The target is a carrier domain-containing protein from Actinomycetes.

Target sequence: MGTSTENASVEQQLLSFLEERTKTPWTPDRDLFADGGLSSLFAMELVVHLESTYDIMVAGPDLQLTNFRTVNAMVAMVDRLRQAAGE

Starting nanobody, numbered sequentially like the target: EVQLVESGGGLVQPGGSLRLSCAASGVTLIILRTGWFRQAPGKGREFVATHTKFGSYDRTNYADSVKGRFTISRDNAGNSVYLQMNSLRAEDTAVYYCLFGLVDLGPDLRSYEYWGQGTQVTVSS

Modelled complex:
Amino acid sequence: MGTSTENASVEQQLLSFLEERTKTPWTPDRDLFADGGLSSLFAMELVVHLESTYDIMVAGPDLQLTNFRTVNAMVAMVDRLRQAAGE
Amino acid sequence: EVQLVESGGGLVQPGGSLRLSCAASGVTLIILRTGWFRQAPGKGREFVATHTKFGSYDRTNYADSVKGRFTISRDNAGNSVYLQMNSLRAEDTAVYYCLFGLVDLGPDLRSYEYWGQGTQVTVSS
């Protein structure tokens, strides 16, 4: 794996991060917070992780649990915020 | 009720320095983020600097236009944030607003953003 192929998708990167931190495999549509799953404290860890990894700012209307419930939701938010920052 | 009071603005010559302060009262939630934004006449609000602190995470971010000249800092005991502005230029002229971003870690993640009323910084010879 060379440096020119650092383009693992945001989805793949987030799934790897979650597996490392929780010691549990995740799917892109699995709810992180359902049934006594991860806490809102972990959602804040996700906020800081996403900001540092993708050079975005998650603030205001985006800082809500629905944007972090699934990897799919986070990917959609990250893609939107990266496009806005690139403008 | 959260209230923010900015101070430290004023008129300064190019190359000079100012230190802005923003003190928060009534804060009962976790302060996730503090920061400074500015707005020049006829322009939109522009990001200047933020400090995000949560657990062991501690990160500052700066707009490219101010890197190396401005420094954000925070007094945890007093719920105050500061912006040290050095090597000021005419283009730094703006109203500067402080931001406190608070979070509530209940069953639903809730966030609240509080903005100061602004303090004028004018850089002119």

All structures and effects described here are computational predictions, and none has been tested by experiment.

The first step combines L32G, L105I and S111A, which appear to compromise predicted binding. In the starting design, L32 in CDR1 rests against target M44. In CDR3, L105 covers target S40 and L41, and S111 hydrogen-bonds to the backbone of target L63. Glycine gives up a hydrophobic side chain and alanine a hydroxyl, either of which could matter, but the variant cannot be placed reliably on the target. The starting design remains the current lead.

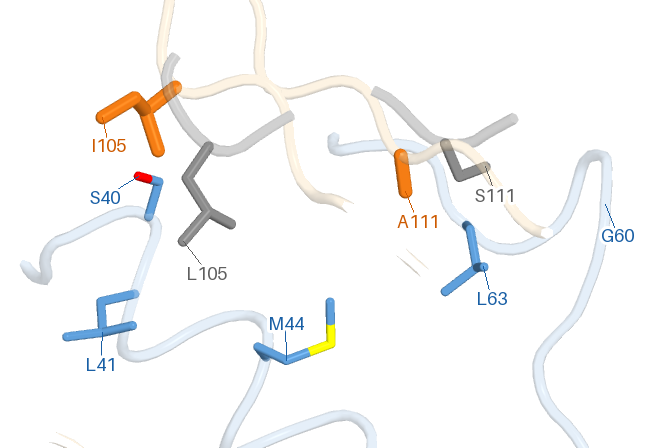
L105I and S111A near target S40, L41, M44 and L63, with old side chains in gray, new ones in orange and target residues in blue. Dashes in these pictures mark polar contacts in a single prediction; the text goes by what most predictions agree on, which may be fewer bonds.

The sequence containing G106P and L109Y, both in CDR3, is predicted to bind more loosely and is dropped. G106 originally makes a backbone hydrogen bond to target S40, while L109 lies among target M44, L63, Q64 and L65. Proline restricts the backbone and lacks an amide hydrogen, and tyrosine needs more room than leucine. The new pose is too uncertain to confirm either explanation.

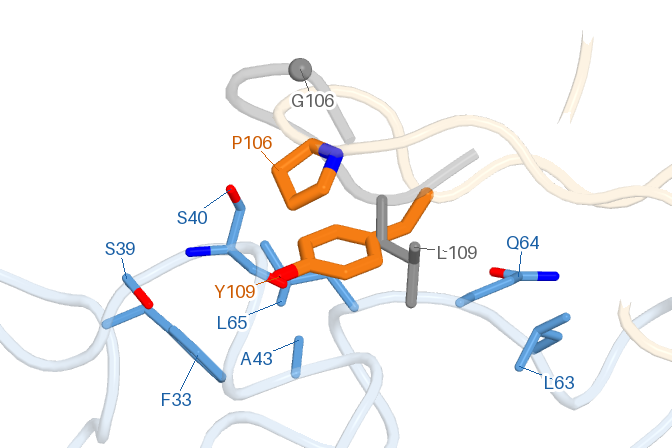
L109Y and G106P with target S40, A43, L63, Q64 and L65.

Together, R59H, L105D and S111I destabilize the modelled complex, so the lead is unchanged. R59 in CDR2 forms a salt bridge with target D55 and a hydrogen bond to the backbone of target E51, which the shorter, mostly neutral histidine may not sustain. L105D brings charge to a position beside the nonpolar target L41, and S111I removes a hydroxyl. These are possible causes only, as no dependable pose emerges.

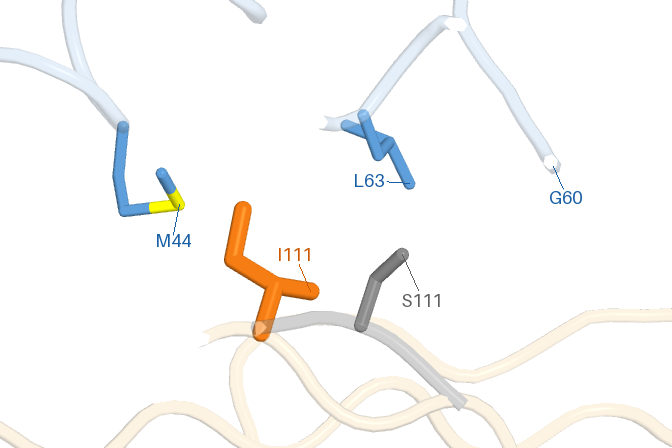
S111I beside target M44, G60 and L63.

L32Y and S111G leave the nanobody a stronger predicted binder, and this variant becomes the current lead. Y32 keeps the contact with target M44, extends to target L63 and hydrogen-bonds to the backbone of target V58. G111 replaces the serine's hydrogen bond to target L63 with one between the two backbones. Nearby, L109 reaches target F68, while E113 in CDR3 loses its hydrogen bond to target G60. Both a larger aromatic at 32 and a closer backbone approach at 111 may contribute.

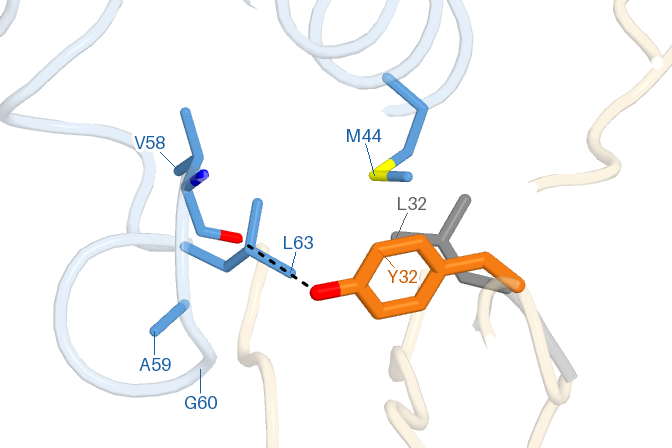
L32Y with target M44, V58, A59, G60 and L63.

The variant carrying L109F and G111S is predicted to bind much worse and is discarded. It enlarges the leucine seated against target M44, L63, Q64, L65 and F68, and restores a side chain where G111 pairs with the target backbone. Crowding is plausible, although the model offers no trustworthy arrangement in which to check it.

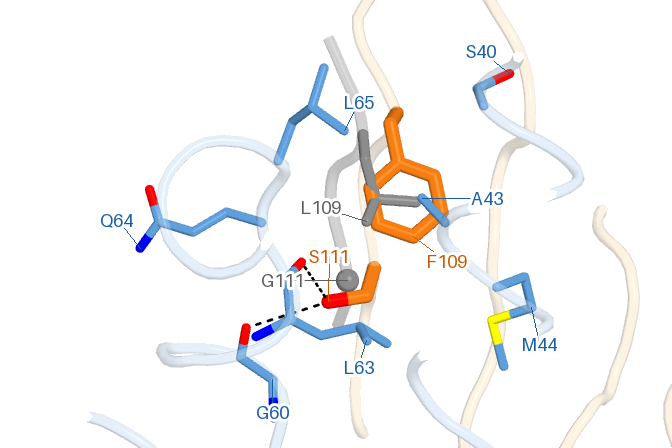
L109F and G111S near target A43, M44, L63, Q64 and L65.

The next step introduces F54Y, G106V and L109Y. What follows is a large impairment of predicted binding, and the lead stays. F54 in CDR2 lies against target L41 and M44, a nonpolar surface with little to offer a hydroxyl. Valine may constrain the loop where G106 bonds to target S40, and position 109 again becomes bulkier. With the pose unresolved, these effects cannot be separated.

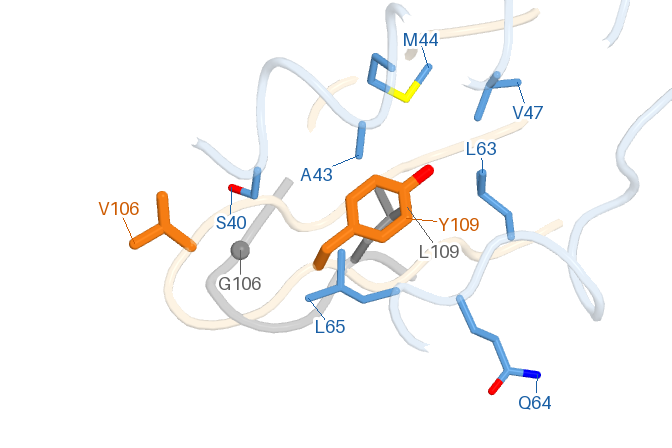
L109Y and G106V with target S40, A43, M44, L63 and L65.

V103W and Y112N, both in CDR3, appear to compromise predicted binding severely and are not kept. V103 fits against target M44 and L63, whereas Y112 only grazes target G60. Tryptophan may be too large for the valine's space, and the tyrosine may help support the loop, but the variant has no reliable placement to test either idea.

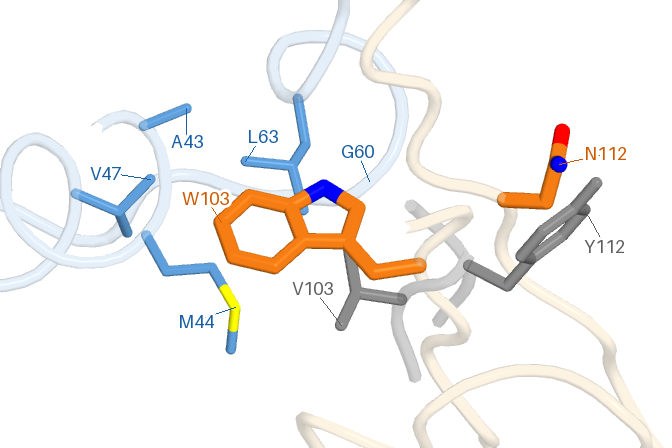
V103W and Y112N near target A43, M44, V47, G60 and L63.

The sequence containing G101L, L105I and P107E, all in CDR3, is predicted to bind far more tightly and becomes the current lead. G101 has no consistent target contact, but L101 meets target L63. I105 retains the backbone hydrogen bond to target S40 and adds contact with target M44. Position 107 stays peripheral, brushing target S40 instead of L65. Meanwhile, Y32 leaves target L63 for V47 and V48 and hydrogen-bonds to target E51. The gain may reflect fuller coverage of this hydrophobic surface, though no substitution can be credited alone.

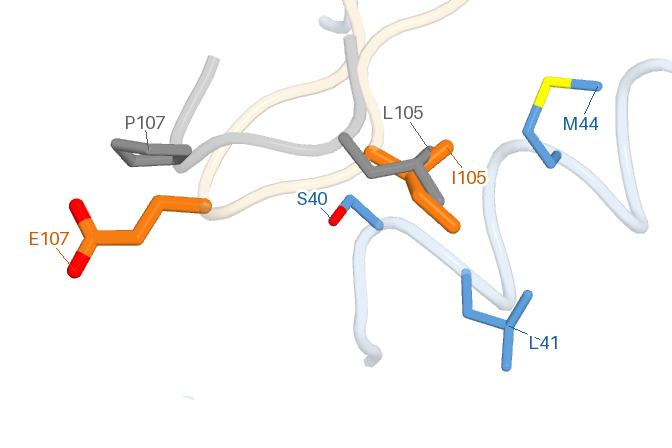
L105I and P107E beside target S40, L41 and M44.

R33S, I105F and G106F together strongly destabilize the modelled complex and are rejected. R33 in CDR1 forms a salt bridge with target E51, lies along target M57 and hydrogen-bonds to the backbone of target V58. Serine has neither the charge nor the reach for that role, and the phenylalanines add bulk where the loop backbone meets target S40. Where this variant would sit is unclear.

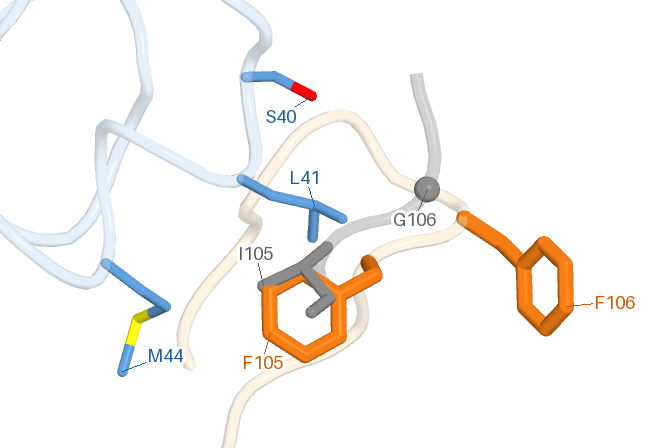
I105F and G106F with target S40, L41 and M44.

T50A and F54I, both in CDR2, leave an about equally good predicted binder, and the lead is retained. A50 keeps only a faint version of the threonine's contact with target M57. I54 holds target M44 but gives up L41 and V48. I105 picks up target L41, perhaps compensating, while Y32 loses target V48. Smaller side chains seem tolerable at these positions.

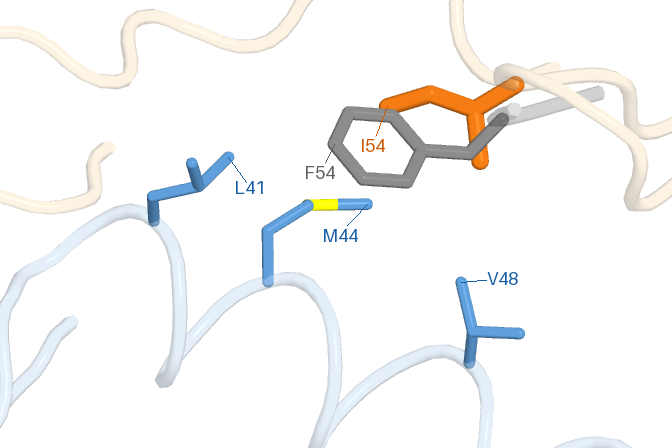
F54I beside target L41, M44 and V48.

The variant with G106D and D108E in CDR3 is predicted to bind better and becomes the current lead. D106 loses the glycine's backbone hydrogen bond and only skims target S40, while neighboring I105 gains close contact with that serine. E108 lies against target L65, as D108 does in the preceding lead. A subtle loop adjustment is possible, but the contacts do not clearly explain the improvement.

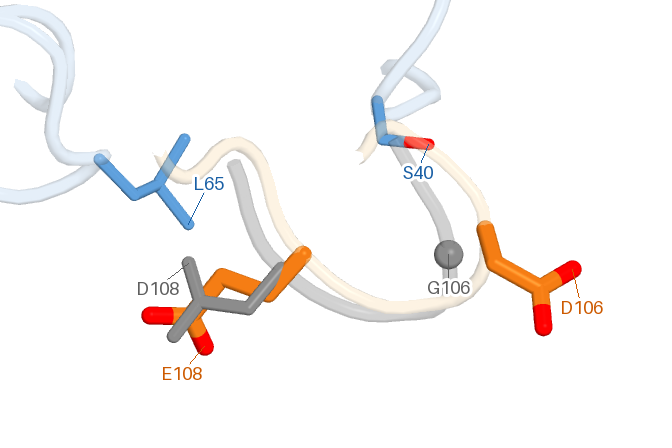
D108E and G106D with target S40 and L65.

The lead is then changed by T50S, V103I and L109Y. Predicted binding is greatly impaired, and the changes are dropped. L109 sits against target A43, L63 and F68 and shares a backbone hydrogen bond with target L65. Y109 abandons these for target S40, L41 and M44, and I105 loses its hydrogen bond to target S40. I103 adds target L63 to its M44 contact, while S50 nearly loses target M57. The tyrosine's relocation suggests a poor fit in the leucine's site, although it is not tested alone.

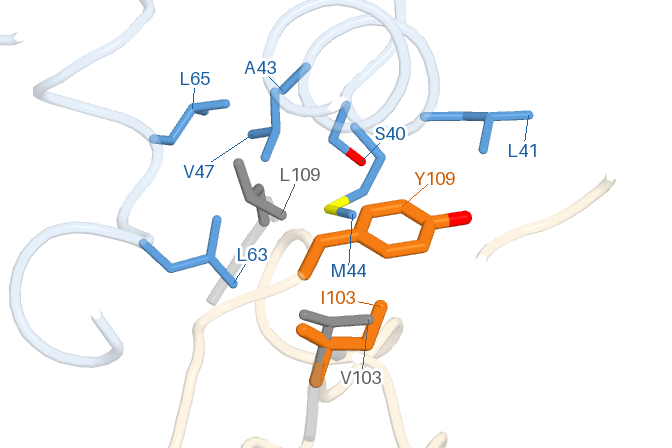
L109Y and V103I with target S40, L41, A43, M44, L63 and L65.

Y32W and R33V appear to compromise predicted binding heavily, leaving the lead in place. Y32 spans target M44, V47 and V48, and both original residues engage target E51. Tryptophan lacks the tyrosine's hydroxyl and valine cannot form the arginine's salt bridge, so E51 may be left without partners. This remains an inference because the pose is unreliable.

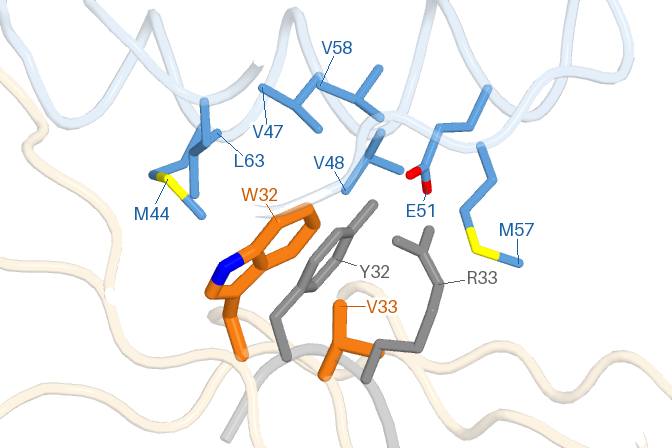
Y32W and R33V near target M44, V47, V48, E51, M57 and V58.

The sequence containing Y57Q and E113Y is predicted to bind much more loosely and is set aside. In CDR2, Q57 keeps the tyrosine's contact with target V48 but loses target S52. Y113 preserves the glutamate's hydrogen bond to the backbone of target G60, while shifting from target P61 to A59. R59 gains a hydrogen bond to the backbone of target E51. These modest differences do not readily account for so large a decline.

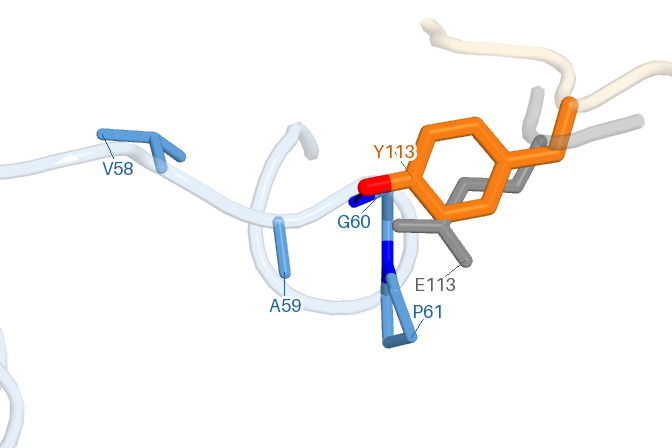
E113Y with target V58, A59, G60 and P61.

Y32L and G111S, which restore the starting residues, markedly destabilize the modelled complex and are not adopted. L32 touches only target M44, forfeiting V47, V48 and the hydrogen bond to E51. S111 still contacts target L63, but bonds to the backbone of target G60 instead of pairing with L63. L109 also shifts from target A43 to M44. This supports the value of Y32 and G111 as a pair without distinguishing their contributions.

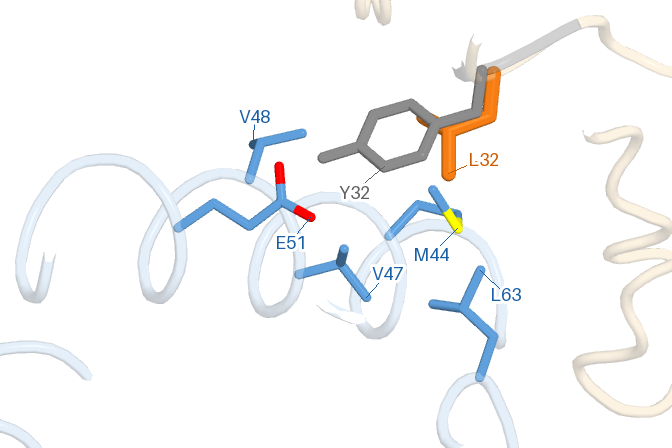
Y32L beside target M44, V47, V48, E51 and L63.

Y32P, E108S and L109F leave a far weaker predicted binder, so the lead stands. P32 retains only target M44, and S108 loses target L65. F109 keeps the leucine's contacts, including its backbone hydrogen bond, and adds target M44, V47 and Q64. Elsewhere, R33, F54 and I105 lose contact with target M57, V48 and S40, respectively. A phenyl ring can thus fit at 109 here, but any benefit appears outweighed by the losses.

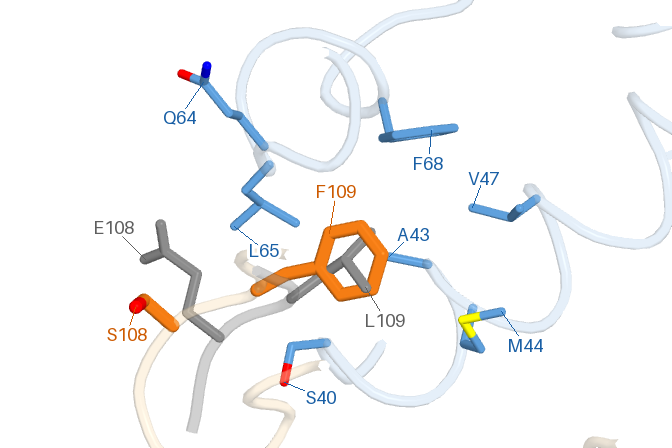
L109F and E108S with target A43, M44, V47, Q64, L65 and F68.

The variant bearing Y57D, E107W and L109T is predicted to bind much worse and is discarded. T109 makes only glancing contact with target L63, losing target A43, F68 and the backbone bond to L65. D57 loses target S52 and places a charge beside the nonpolar target V48. W107 gains contact with target S40 and L65, which apparently cannot make up for the deficit. Threonine is probably too small and polar for the leucine's site.

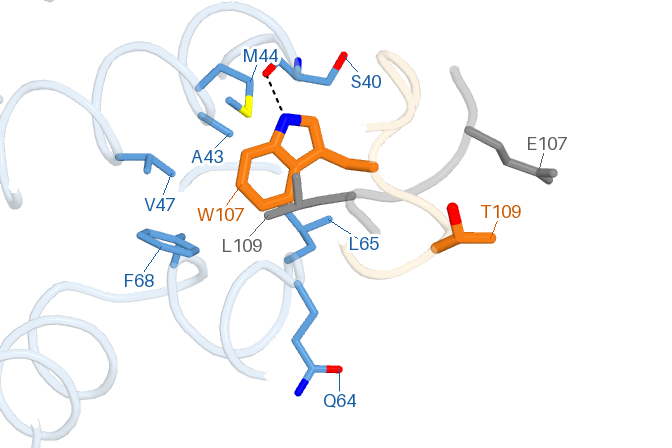
L109T and E107W near target S40, A43, L65 and F68, with the old binder overlaid on the new pose.

The binder is also changed by F54W and E108N, with essentially no net effect on predicted binding, and the lead is kept. W54 stays against target M44 and V48 but loses L41, and N108 preserves the contact with target L65. V103 gains target L63, and L109 gains target M44 as I105 loses it. The negative charge at 108 seems dispensable in this combination.

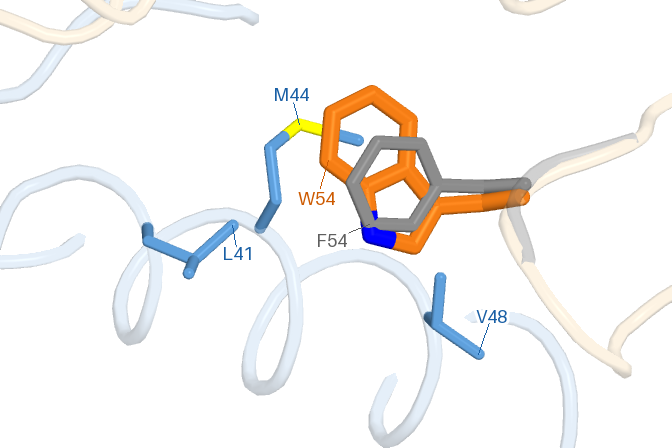
F54W with target L41, M44 and V48.

The best design overall carries L32Y, G101L, L105I, G106D, P107E, D108E and S111G. It is predicted to bind far better than the starting nanobody, and its interface is modelled with confidence.

Final sequence: EVQLVESGGGLVQPGGSLRLSCAASGVTLIIYRTGWFRQAPGKGREFVATHTKFGSYDRTNYADSVKGRFTISRDNAGNSVYLQMNSLRAEDTAVYYCLFLLVDIDEELRGYEYWGQGTQVTVSS

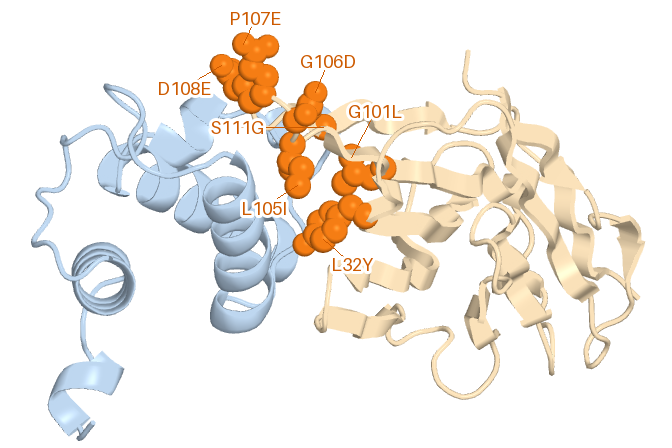
The final complex, with the target in pale blue, the binder in pale orange and side chains that differ from the start as orange spheres.

For this target, the predictions favor hydrophobic coverage of the helical face around M44, supported by polar contacts at its edges. In CDR1, they favor a tyrosine at 32 that spans target M44, V47 and V48 and bonds to E51, beside an arginine at 33 that pairs with the same glutamate. In CDR3, they favor aliphatic side chains: L101 against target L63, V103 and I105 against target M44, and L109 among target A43, L63 and F68. Hydrogen bonds link the backbones of I105, L109 and G111 to target S40, L65 and L63, respectively, and E113 bonds to the backbone of target G60. Y57 adds coverage of target V48 and S52.

Binder positions 50, 54 and 108 appear more permissive, with 54 accepting hydrophobic residues of different sizes. The predictions disfavor variants that replace Y32, R33 or L109, restore serine at 111, or place large aromatics at 103, 105 or 106. Because every step combines substitutions, these preferences are firmer for the combinations than for any single residue.